# Editing an antibody Fv against a Desulfobacterales Zn ribbon protein

The target is a putative nucleic acid-binding Zn ribbon protein from Desulfobacterales.

Target sequence: MSRPRYRNEQFSHISDVLSALVGQLRRESHSDLSRIQQIWQSILDPVLAENSRPAALKNDVLLVHVASSTVTQQMRFLTPGVIEQINRVMGEGRIRRIHYKIGTVSSSADS

Starting Fv, numbered sequentially along each chain: VH: EVQLQQSGTVLARPGASVKMSCEASGYTSTEDYSHWLKKRPGQGLEWIGTIFPGDGSTSYNQRFKGKAKLTAVTSTSTAYMELSSLTNEDSAVYYCTRKSAVQTPDNRTVYWGQGTTLTVSS VL: DIQMTQTTSSLSASLGDRVTISCRASQDIDNLLTWYQQKPDGTVKLLIYYASTLKSGVPSRFSGSGSGTDYSLTISNLEQEDVANYFCQQYFKLPLTFGGGTKLEIK

Here is the predicted structure of the unmutated complex.
Amino acid sequence: MSRPRYRNEQFSHISDVLSALVGQLRRESHSDLSRIQQIWQSILDPVLAENSRPAALKNDVLLVHVASSTVTQQMRFLTPGVIEQINRVMGEGRIRRIHYKIGTVSSSADS
Amino acid sequence: EVQLQQSGTVLARPGASVKMSCEASGYTSTEDYSHWLKKRPGQGLEWIGTIFPGDGSTSYNQRFKGKAKLTAVTSTSTAYMELSSLTNEDSAVYYCTRKSAVQTPDNRTVYWGQGTTLTVSS
Amino acid sequence: DIQMTQTTSSLSASLGDRVTISCRASQDIDNLLTWYQQKPDGTVKLLIYYASTLKSGVPSRFSGSGSGTDYSLTISNLEQEDVANYFCQQYFKLPLTFGGGTKLEIK
């Protein structure tokens, strides 16, 4: 019987194999907060997303910084939907509550 | 099914003001954002601004601050845009859109109005 | 502002063809990109969001790809109903900006 395929080129030595594996595992072990920050703009209208930012996660409570009290009120109205979409990505029950606080919404200096 | 009906074609003189409307019919939601867009021939769409009809909050493209004013009347599900100090550069087709403020697989639909043509000529 | 560029303004292809429409951003937009289809009757439909996620109900012959600054929409097995203007939009940063569009025709 013919063999179904040839082995392709492997890494040249064990350190190359270990480096590739570590890189894969590191990508898969991103923090839950970082993952929520990555999807934030995909689950919210850009106007709302630019005026808010997930800032911290403690257990199942997400802290979201918002730019103003007006944004706070809009976000509070939308909170059940936001939690649902976060949990669809992160797993059911991952986030149960969101606290809003006026604070910095940019991750670095403007520009 | 949501439909957006925009007001009719406007002919205006330079320096005038115009107010155009966008009425939503069918299912309506206070969680939707209404965006306004400008389309000139040979150019891509430009974002003018956004209004949250639930509380009237607005966000504008800096290029259109002072040019455009967005308002909404929740009881009639109607958003409005007023353009002031009209010039020939304001001649365009203007679109309104609506979409949910929170995006879900079932709620990714963007509803578009048919457009309002504005012609500014002396 | 983030400029979105579609260098091909019109494209002509045959039924059954595979076509690719390009969209380039002036900076990294982290896959926060939507593709729209505007039919000749003026109706506009969202096809793809987050660069590669197909909206529910859109035929699987549509696909999106790319990352960083370079993005593409691919239509396989081109059909007559695919005659439309296709344009991209970034939603990474305000102001929202759009590509100029690529008009697809069947020869």
């Amino acid at each position: 019987m013919s063999r179904p395929r040839y082995r392709n080129e492997q890494f040249s030595h064990i350190s190359d194999v270990l480096s590739a594996l570590v890189g894969q595992l590191r990508r898969e072990s991103h923090s839950d907060l970082s993952r929520i920050q990555q999807i934030w703009q995909s689950i919210l209208d850009p106007v709302l997303a630019e005026n808010s930012r997930p800032a911290a996660l403690k257990n199942d409570v997400l802290l979201v910084h918002v730019a103003s009290s007006t944004v706070t009120q809009q976000m509070r109205f939308l909170t059940p939907g936001v939690i649902e979409q976060i949990n669809r990505v992160m797993g059911e029950g991952r986030i149960r509550r969101i606290h809003y606080k006026i604070g910095t919404v940019s991750s670095s200096a403007d520009s | 099914e949501v439909q957006l009906q925009q007001s009719g074609t406007v002919l205006a003189r330079p320096g005038a003001s115009v107010k155009m409307s966008c009425e939503a019919s069918g299912y309506t939601s206070t969680e939707d954002y209404s965006h306004w867009l400008k389309k000139r021939p040979g150019q891509g769409l430009e974002w003018i601004g956004t209004i949250f009809p639930g509380d009237g909050s607005t966000s504008y493209n800096q290029r259109f601050k002072g040019k455009a004013k967005l308002t909404a009347v929740t009881s009639t599900s109607t958003a409005y845009m007023e353009l002031s100090s009209l010039t020939n550069e304001d001649s365009a087709v203007y679109y309104c859109t609506r979409k949910s403020a929170v995006q879900t697989p079932d709620n990714r639909t963007v509803y578009w109005g048919q457009g309002t043509t504005l012609t500014v000529s002396s | 502002d983030i400029q979105m560029t579609q260098t091909t303004s019109s494209l002509s292809a045959s039924l059954g063809d595979r076509v690719t429409i390009s969209c380039r951003a002036s900076q990294d937009i982290d896959n926060l990109l939507t593709w729209y289809q505007q039919k000749p009757d003026g109706t506009v439909k969202l096809l793809i969001y987050y660069a590669s996620t197909l909206k529910s109900g859109v035929p699987s012959r549509f696909s999106g790809s790319g990352s960083g600054t370079d993005y593409s929409l691919t239509i396989s097995n081109l059909e007559q109903e695919d005659v439309a203007n296709y344009f991209c939009q970034q939603y990474f940063k305000l102001p929202l900006t759009f590509g100029g569009g690529t008009k697809l025709e069947i020869k």

All structures and binding outcomes here are computed predictions, not measurements.

## Round 1: heavy-chain V102A

Heavy-chain V102A is predicted to bind worse, so the starting design remains the baseline. This CDR-H3 valine rests against target L78, G81 and V82, while the alanine variant cannot be placed reliably. A lone methyl is probably too small for that hydrophobic helix face.

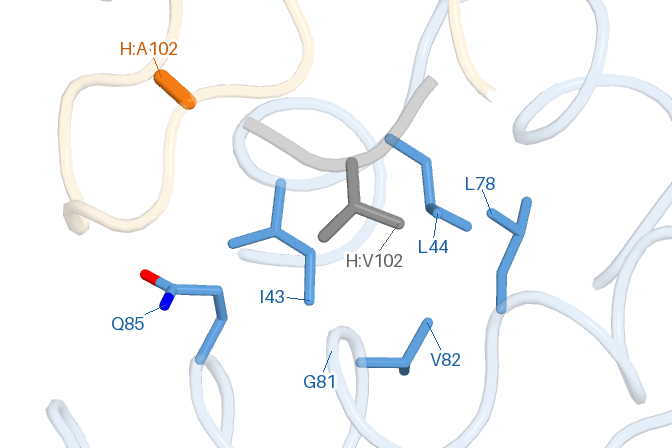
Heavy-chain V102A overlaid on the baseline pose near target L78, G81 and V82, with the old side chain gray, the new orange and target residues blue. In every panel, a dashed line is a polar contact in that particular model; the text goes by what most predictions agree on, which may be fewer bonds.

## Round 2: heavy-chain T104P

Heavy-chain T104P is predicted to be advantageous and joins the baseline. Both residues lean on target Q85. Elsewhere, heavy-chain K99 gains a salt bridge to target D45, while heavy-chain R108 and light-chain Y91 release target S42 and P46, respectively. Proline may help by restricting the shape of CDR-H3.

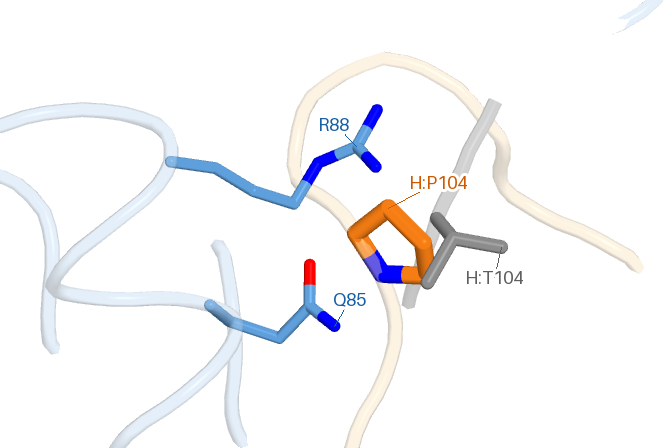
Heavy-chain T104P near target Q85 and R88, with the old binder overlaid on the new pose.

## Round 3: heavy-chain Y33F

Heavy-chain Y33F, in CDR-H1, is predicted to be tolerated without benefit, so tyrosine stays. Phenylalanine keeps the packing against target D45, V47 and L48 but loses the hydrogen bond to Q74, suggesting that the hydroxyl adds little.

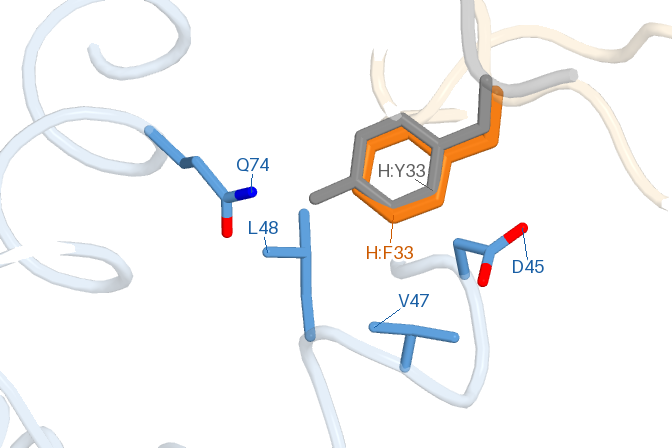
Heavy-chain Y33F beside target D45, V47, L48 and Q74.

## Round 4: heavy-chain V102D

With heavy-chain V102D, the Fv is predicted to bind far worse, and the baseline stands. Valine covers target L78 and V82; aspartate yields no dependable complex. Burying a carboxylate there would likely strip its water without supplying a partner.

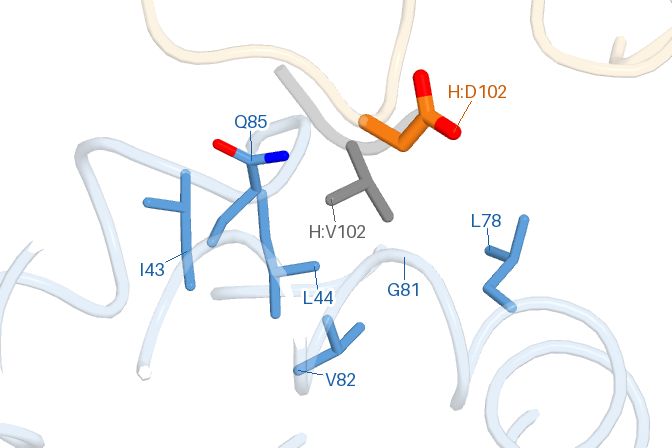
Heavy-chain V102D overlaid on the baseline pose near target L78, G81 and V82.

## Round 5: heavy-chain F52Y/D55S

The CDR-H2 pair, heavy-chain F52Y/D55S, is predicted to be damaging and is dropped. Tyrosine retains phenylalanine's contact with target Q74 but loses F77, and serine only grazes Q74, where aspartate makes a hydrogen bond. Either loss could be responsible.

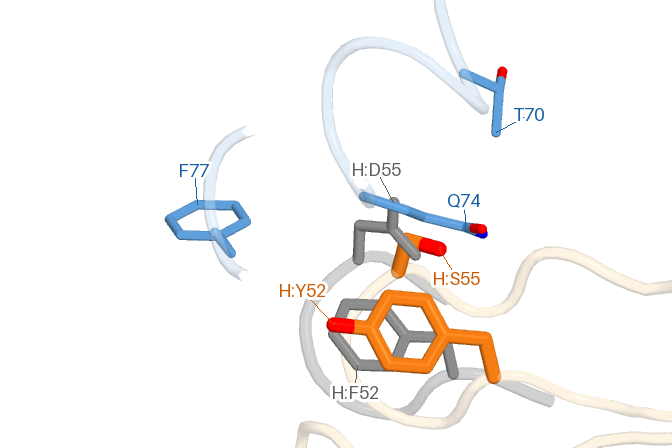
Heavy-chain F52Y/D55S beside target T70, Q74 and F77.

## Round 6: heavy-chain E31S/K99R

The heavy-chain E31S/K99R variant is predicted to bind better and becomes the baseline. Serine gives up most of glutamate's contact with target F77 and L78. Arginine preserves the salt bridge to target D45 and also packs against it. Its broad guanidinium may suit that site, although the edits are not tested separately.

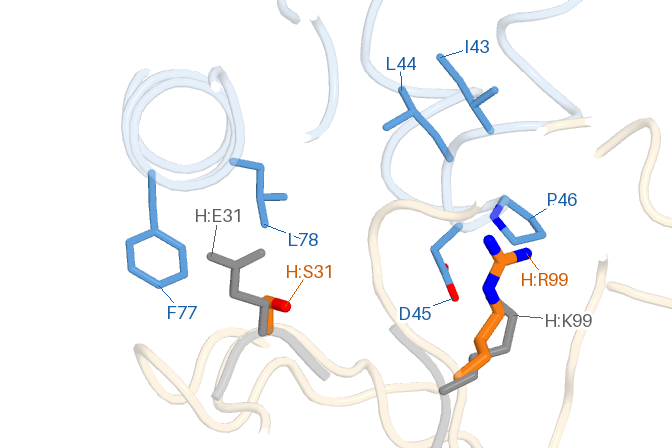
Heavy-chain E31S/K99R with target D45, P46, F77 and L78.

## Round 7: heavy-chain V102P

Heavy-chain V102P is predicted to be severely damaging, so valine stays against target L78, G81 and V82. The variant has no trustworthy placement. Proline is nonpolar, but it lacks valine's branched shape and may bend the loop unfavorably.

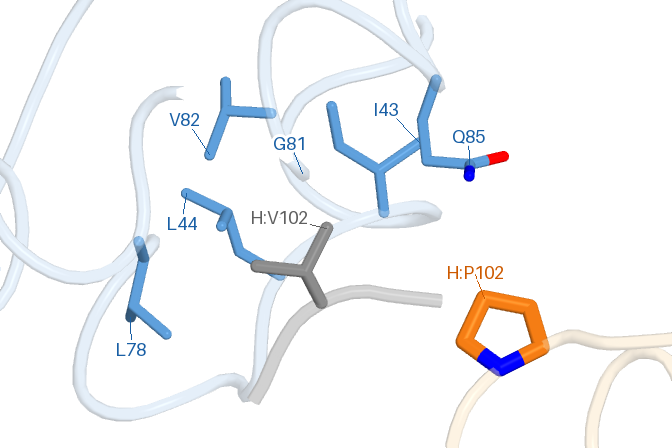
Heavy-chain V102P overlaid on the baseline pose near target L78, G81 and V82.

## Round 8: heavy-chain F52Q/D106N, light-chain Y91E

Combining heavy-chain F52Q/D106N with light-chain Y91E gives an Fv predicted to bind worse, and none is kept. Glutamine merely brushes target Q74, whereas phenylalanine covers Q74 and F77. Asparagine forfeits the salt bridge to target R88. These losses apparently outweigh added packing of light-chain E91 and heavy-chain R99 against target P46, and of light-chain Y50 against target S42.

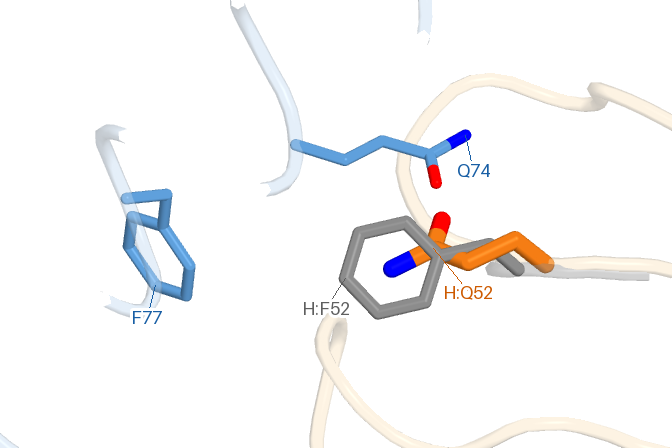
Heavy-chain F52Q beside target Q74 and F77.

## Round 9: heavy-chain P105L/R108Q

Heavy-chain P105L/R108Q, in CDR-H3, is predicted to be advantageous and is carried forward. Where proline meets only target I43, leucine also reaches hydrophobic L18 and L21. Glutamine hydrogen-bonds to the target S42 backbone, replacing an arginine without a lasting partner. Either could help. Heavy-chain R99 and D106 also pick up target P46 and L18, respectively, while heavy-chain Y33 loses target L48.

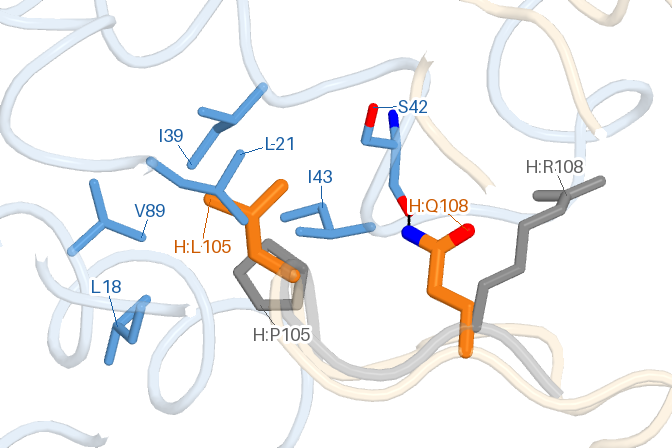
Heavy-chain P105L/R108Q near target L18, L21, S42 and I43, with the old binder overlaid on the new pose.

## Round 10: heavy-chain Y33F

On this newer baseline, heavy-chain Y33F is again predicted to bind about equally well and is not adopted. The ring holds target D45 and V47 and regains L48, perhaps offsetting the lost hydrogen bond to Q74. Heavy-chain D55 also stops packing against target Q74.

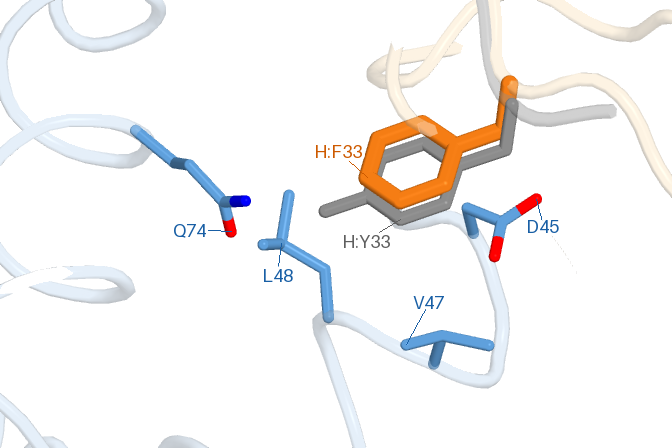
Heavy-chain Y33F with target D45, V47, L48 and Q74.

## Round 11: heavy-chain F52D/R99N/A101P

Heavy-chain F52D/R99N/A101P is predicted to be highly damaging, leaving the baseline unchanged. No reliable complex emerges, so only the old contacts offer clues. Aspartate removes the ring beside target Q74, asparagine cannot form the salt bridge to target D45, and proline could disrupt alanine's backbone pairing with that same residue.

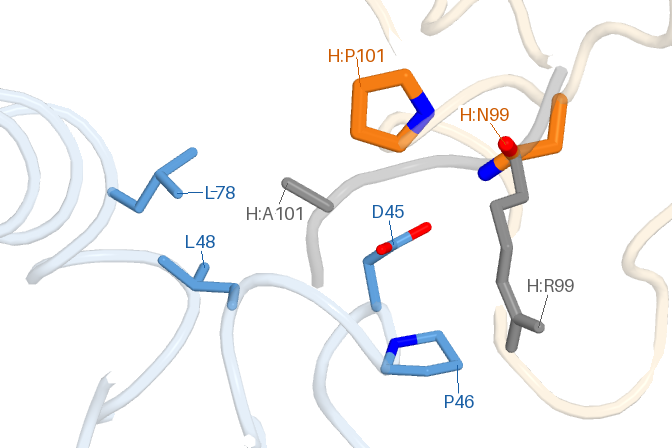
Heavy-chain R99N/A101P overlaid on the baseline pose near target D45, P46, L48 and L78.

## Round 12: heavy-chain D55R, light-chain Y50V/L94Y

An Fv carrying heavy-chain D55R and light-chain Y50V/L94Y is predicted to bind far worse and is set aside. In the baseline, the aspartate hydrogen-bonds to target Q74, the tyrosine touches target L21, and the leucine lies against target V47 and E50. The variant's placement is uncertain; charge reversal, lost packing or crowding could each contribute.

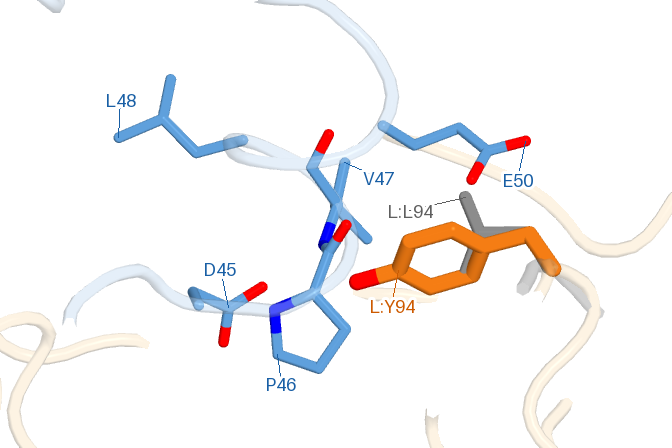
Light-chain L94Y overlaid on the baseline pose near target P46, V47 and E50.

## Round 13: heavy-chain S31L/G54A/Q103I

Heavy-chain S31L/G54A/Q103I is predicted to bind better, giving a new baseline. Leucine settles against target F77 and L78, which serine only skims, and alanine reaches F77, unlike glycine. Isoleucine retains the backbone hydrogen bond to target I43 and adds packing along I43, L44 and D45. Heavy-chain Y33 and F52 also gain hydrophobic contacts, though heavy-chain D55 leaves target Q74. Fuller nonpolar coverage plausibly explains the joint gain.

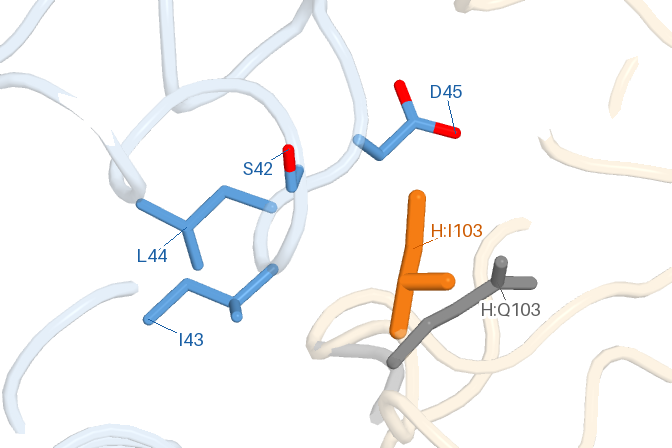
Heavy-chain Q103I beside target S42, I43, L44 and D45.

## Round 14: heavy-chain S57T/I103Q/L105P

Much worse binding is predicted for heavy-chain S57T/I103Q/L105P, so the baseline holds. Threonine trades serine's hydrogen bond to target Q74 for packing against T70 and Q74. Glutamine keeps only the backbone bond to target I43, and proline loses leucine's I43 contact and backbone hydrogen bond to target Q85. The Fv shifts, and CDR-H2 loses packing against target Q73, F77 and L78, which may explain the size of the penalty.

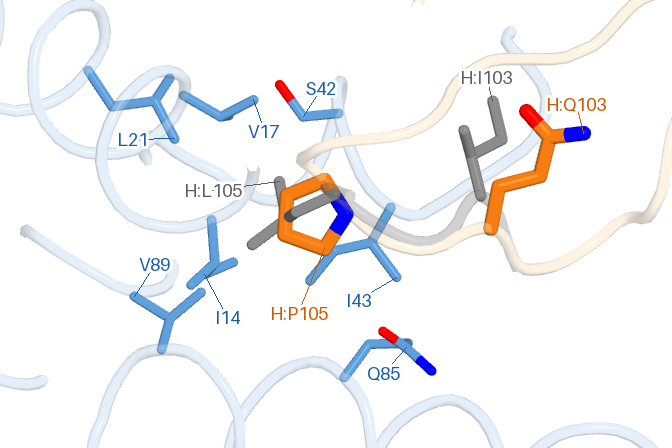
Heavy-chain I103Q/L105P near target S42, I43, Q85 and V89.

## Round 15: heavy-chain F52V, light-chain L94I

Heavy-chain F52V with light-chain L94I is predicted to be very damaging and is discarded. Phenylalanine spans target Q74, F77 and L78, while the CDR-L3 leucine fits against target P46, V47 and E50. The variant cannot be positioned with confidence. Both replacements are hydrophobic, so size or branching probably matters at one or both sites.

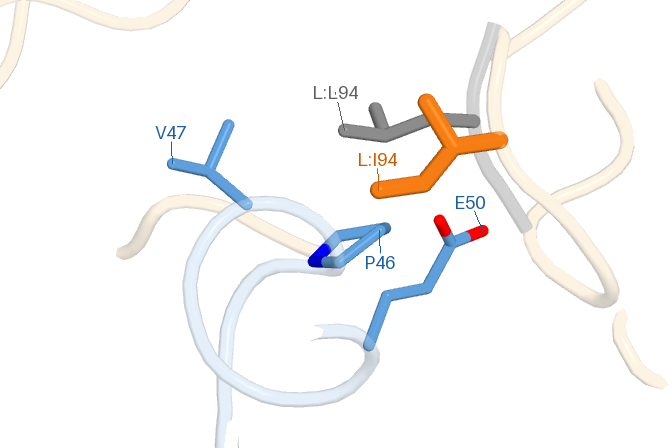
Light-chain L94I overlaid on the baseline pose near target P46, V47 and E50.

## The final design: heavy-chain E31L/G54A/K99R/Q103I/T104P/P105L/R108Q

The round 13 design is the best overall and is predicted to bind far better than the start, with a confidently modelled interface.

Final sequence: VH: EVQLQQSGTVLARPGASVKMSCEASGYTSTLDYSHWLKKRPGQGLEWIGTIFPADGSTSYNQRFKGKAKLTAVTSTSTAYMELSSLTNEDSAVYYCTRRSAVIPLDNQTVYWGQGTTLTVSS VL: DIQMTQTTSSLSASLGDRVTISCRASQDIDNLLTWYQQKPDGTVKLLIYYASTLKSGVPSRFSGSGSGTDYSLTISNLEQEDVANYFCQQYFKLPLTFGGGTKLEIK

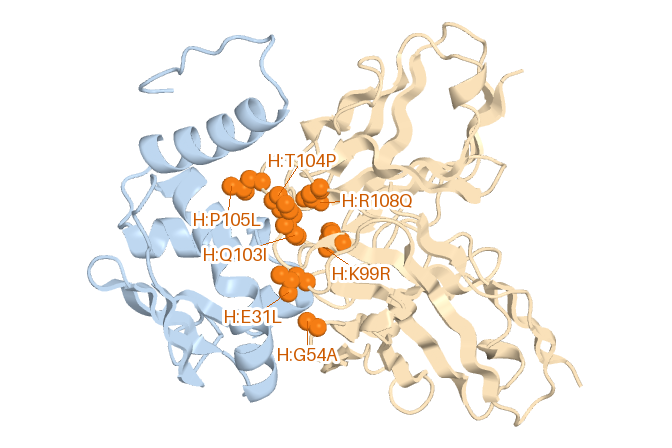
The final complex, with the target pale blue, the binder pale orange and side chains changed from the start as orange spheres.

The predictions favor close nonpolar coverage of the target helix from F77 to V82, supplied by heavy-chain L31, F52, A54 and V102. Along target I43 to D45, they favor backbone pairing through heavy-chain A101 and I103, with aliphatic side chains at heavy-chain 103 and 105. Heavy-chain R99 and H35 give target D45 charged and polar partners, and acidic heavy-chain D106 meets target R88. Around target V47, they favor light-chain L94 and an aromatic ring at heavy-chain 33, hydroxyl optional.

They argue against alanine, aspartate or proline at heavy-chain 102. Replacing heavy-chain F52 or light-chain L94, or removing the salt bridges, also looks best avoided, though that evidence comes only from combined edits.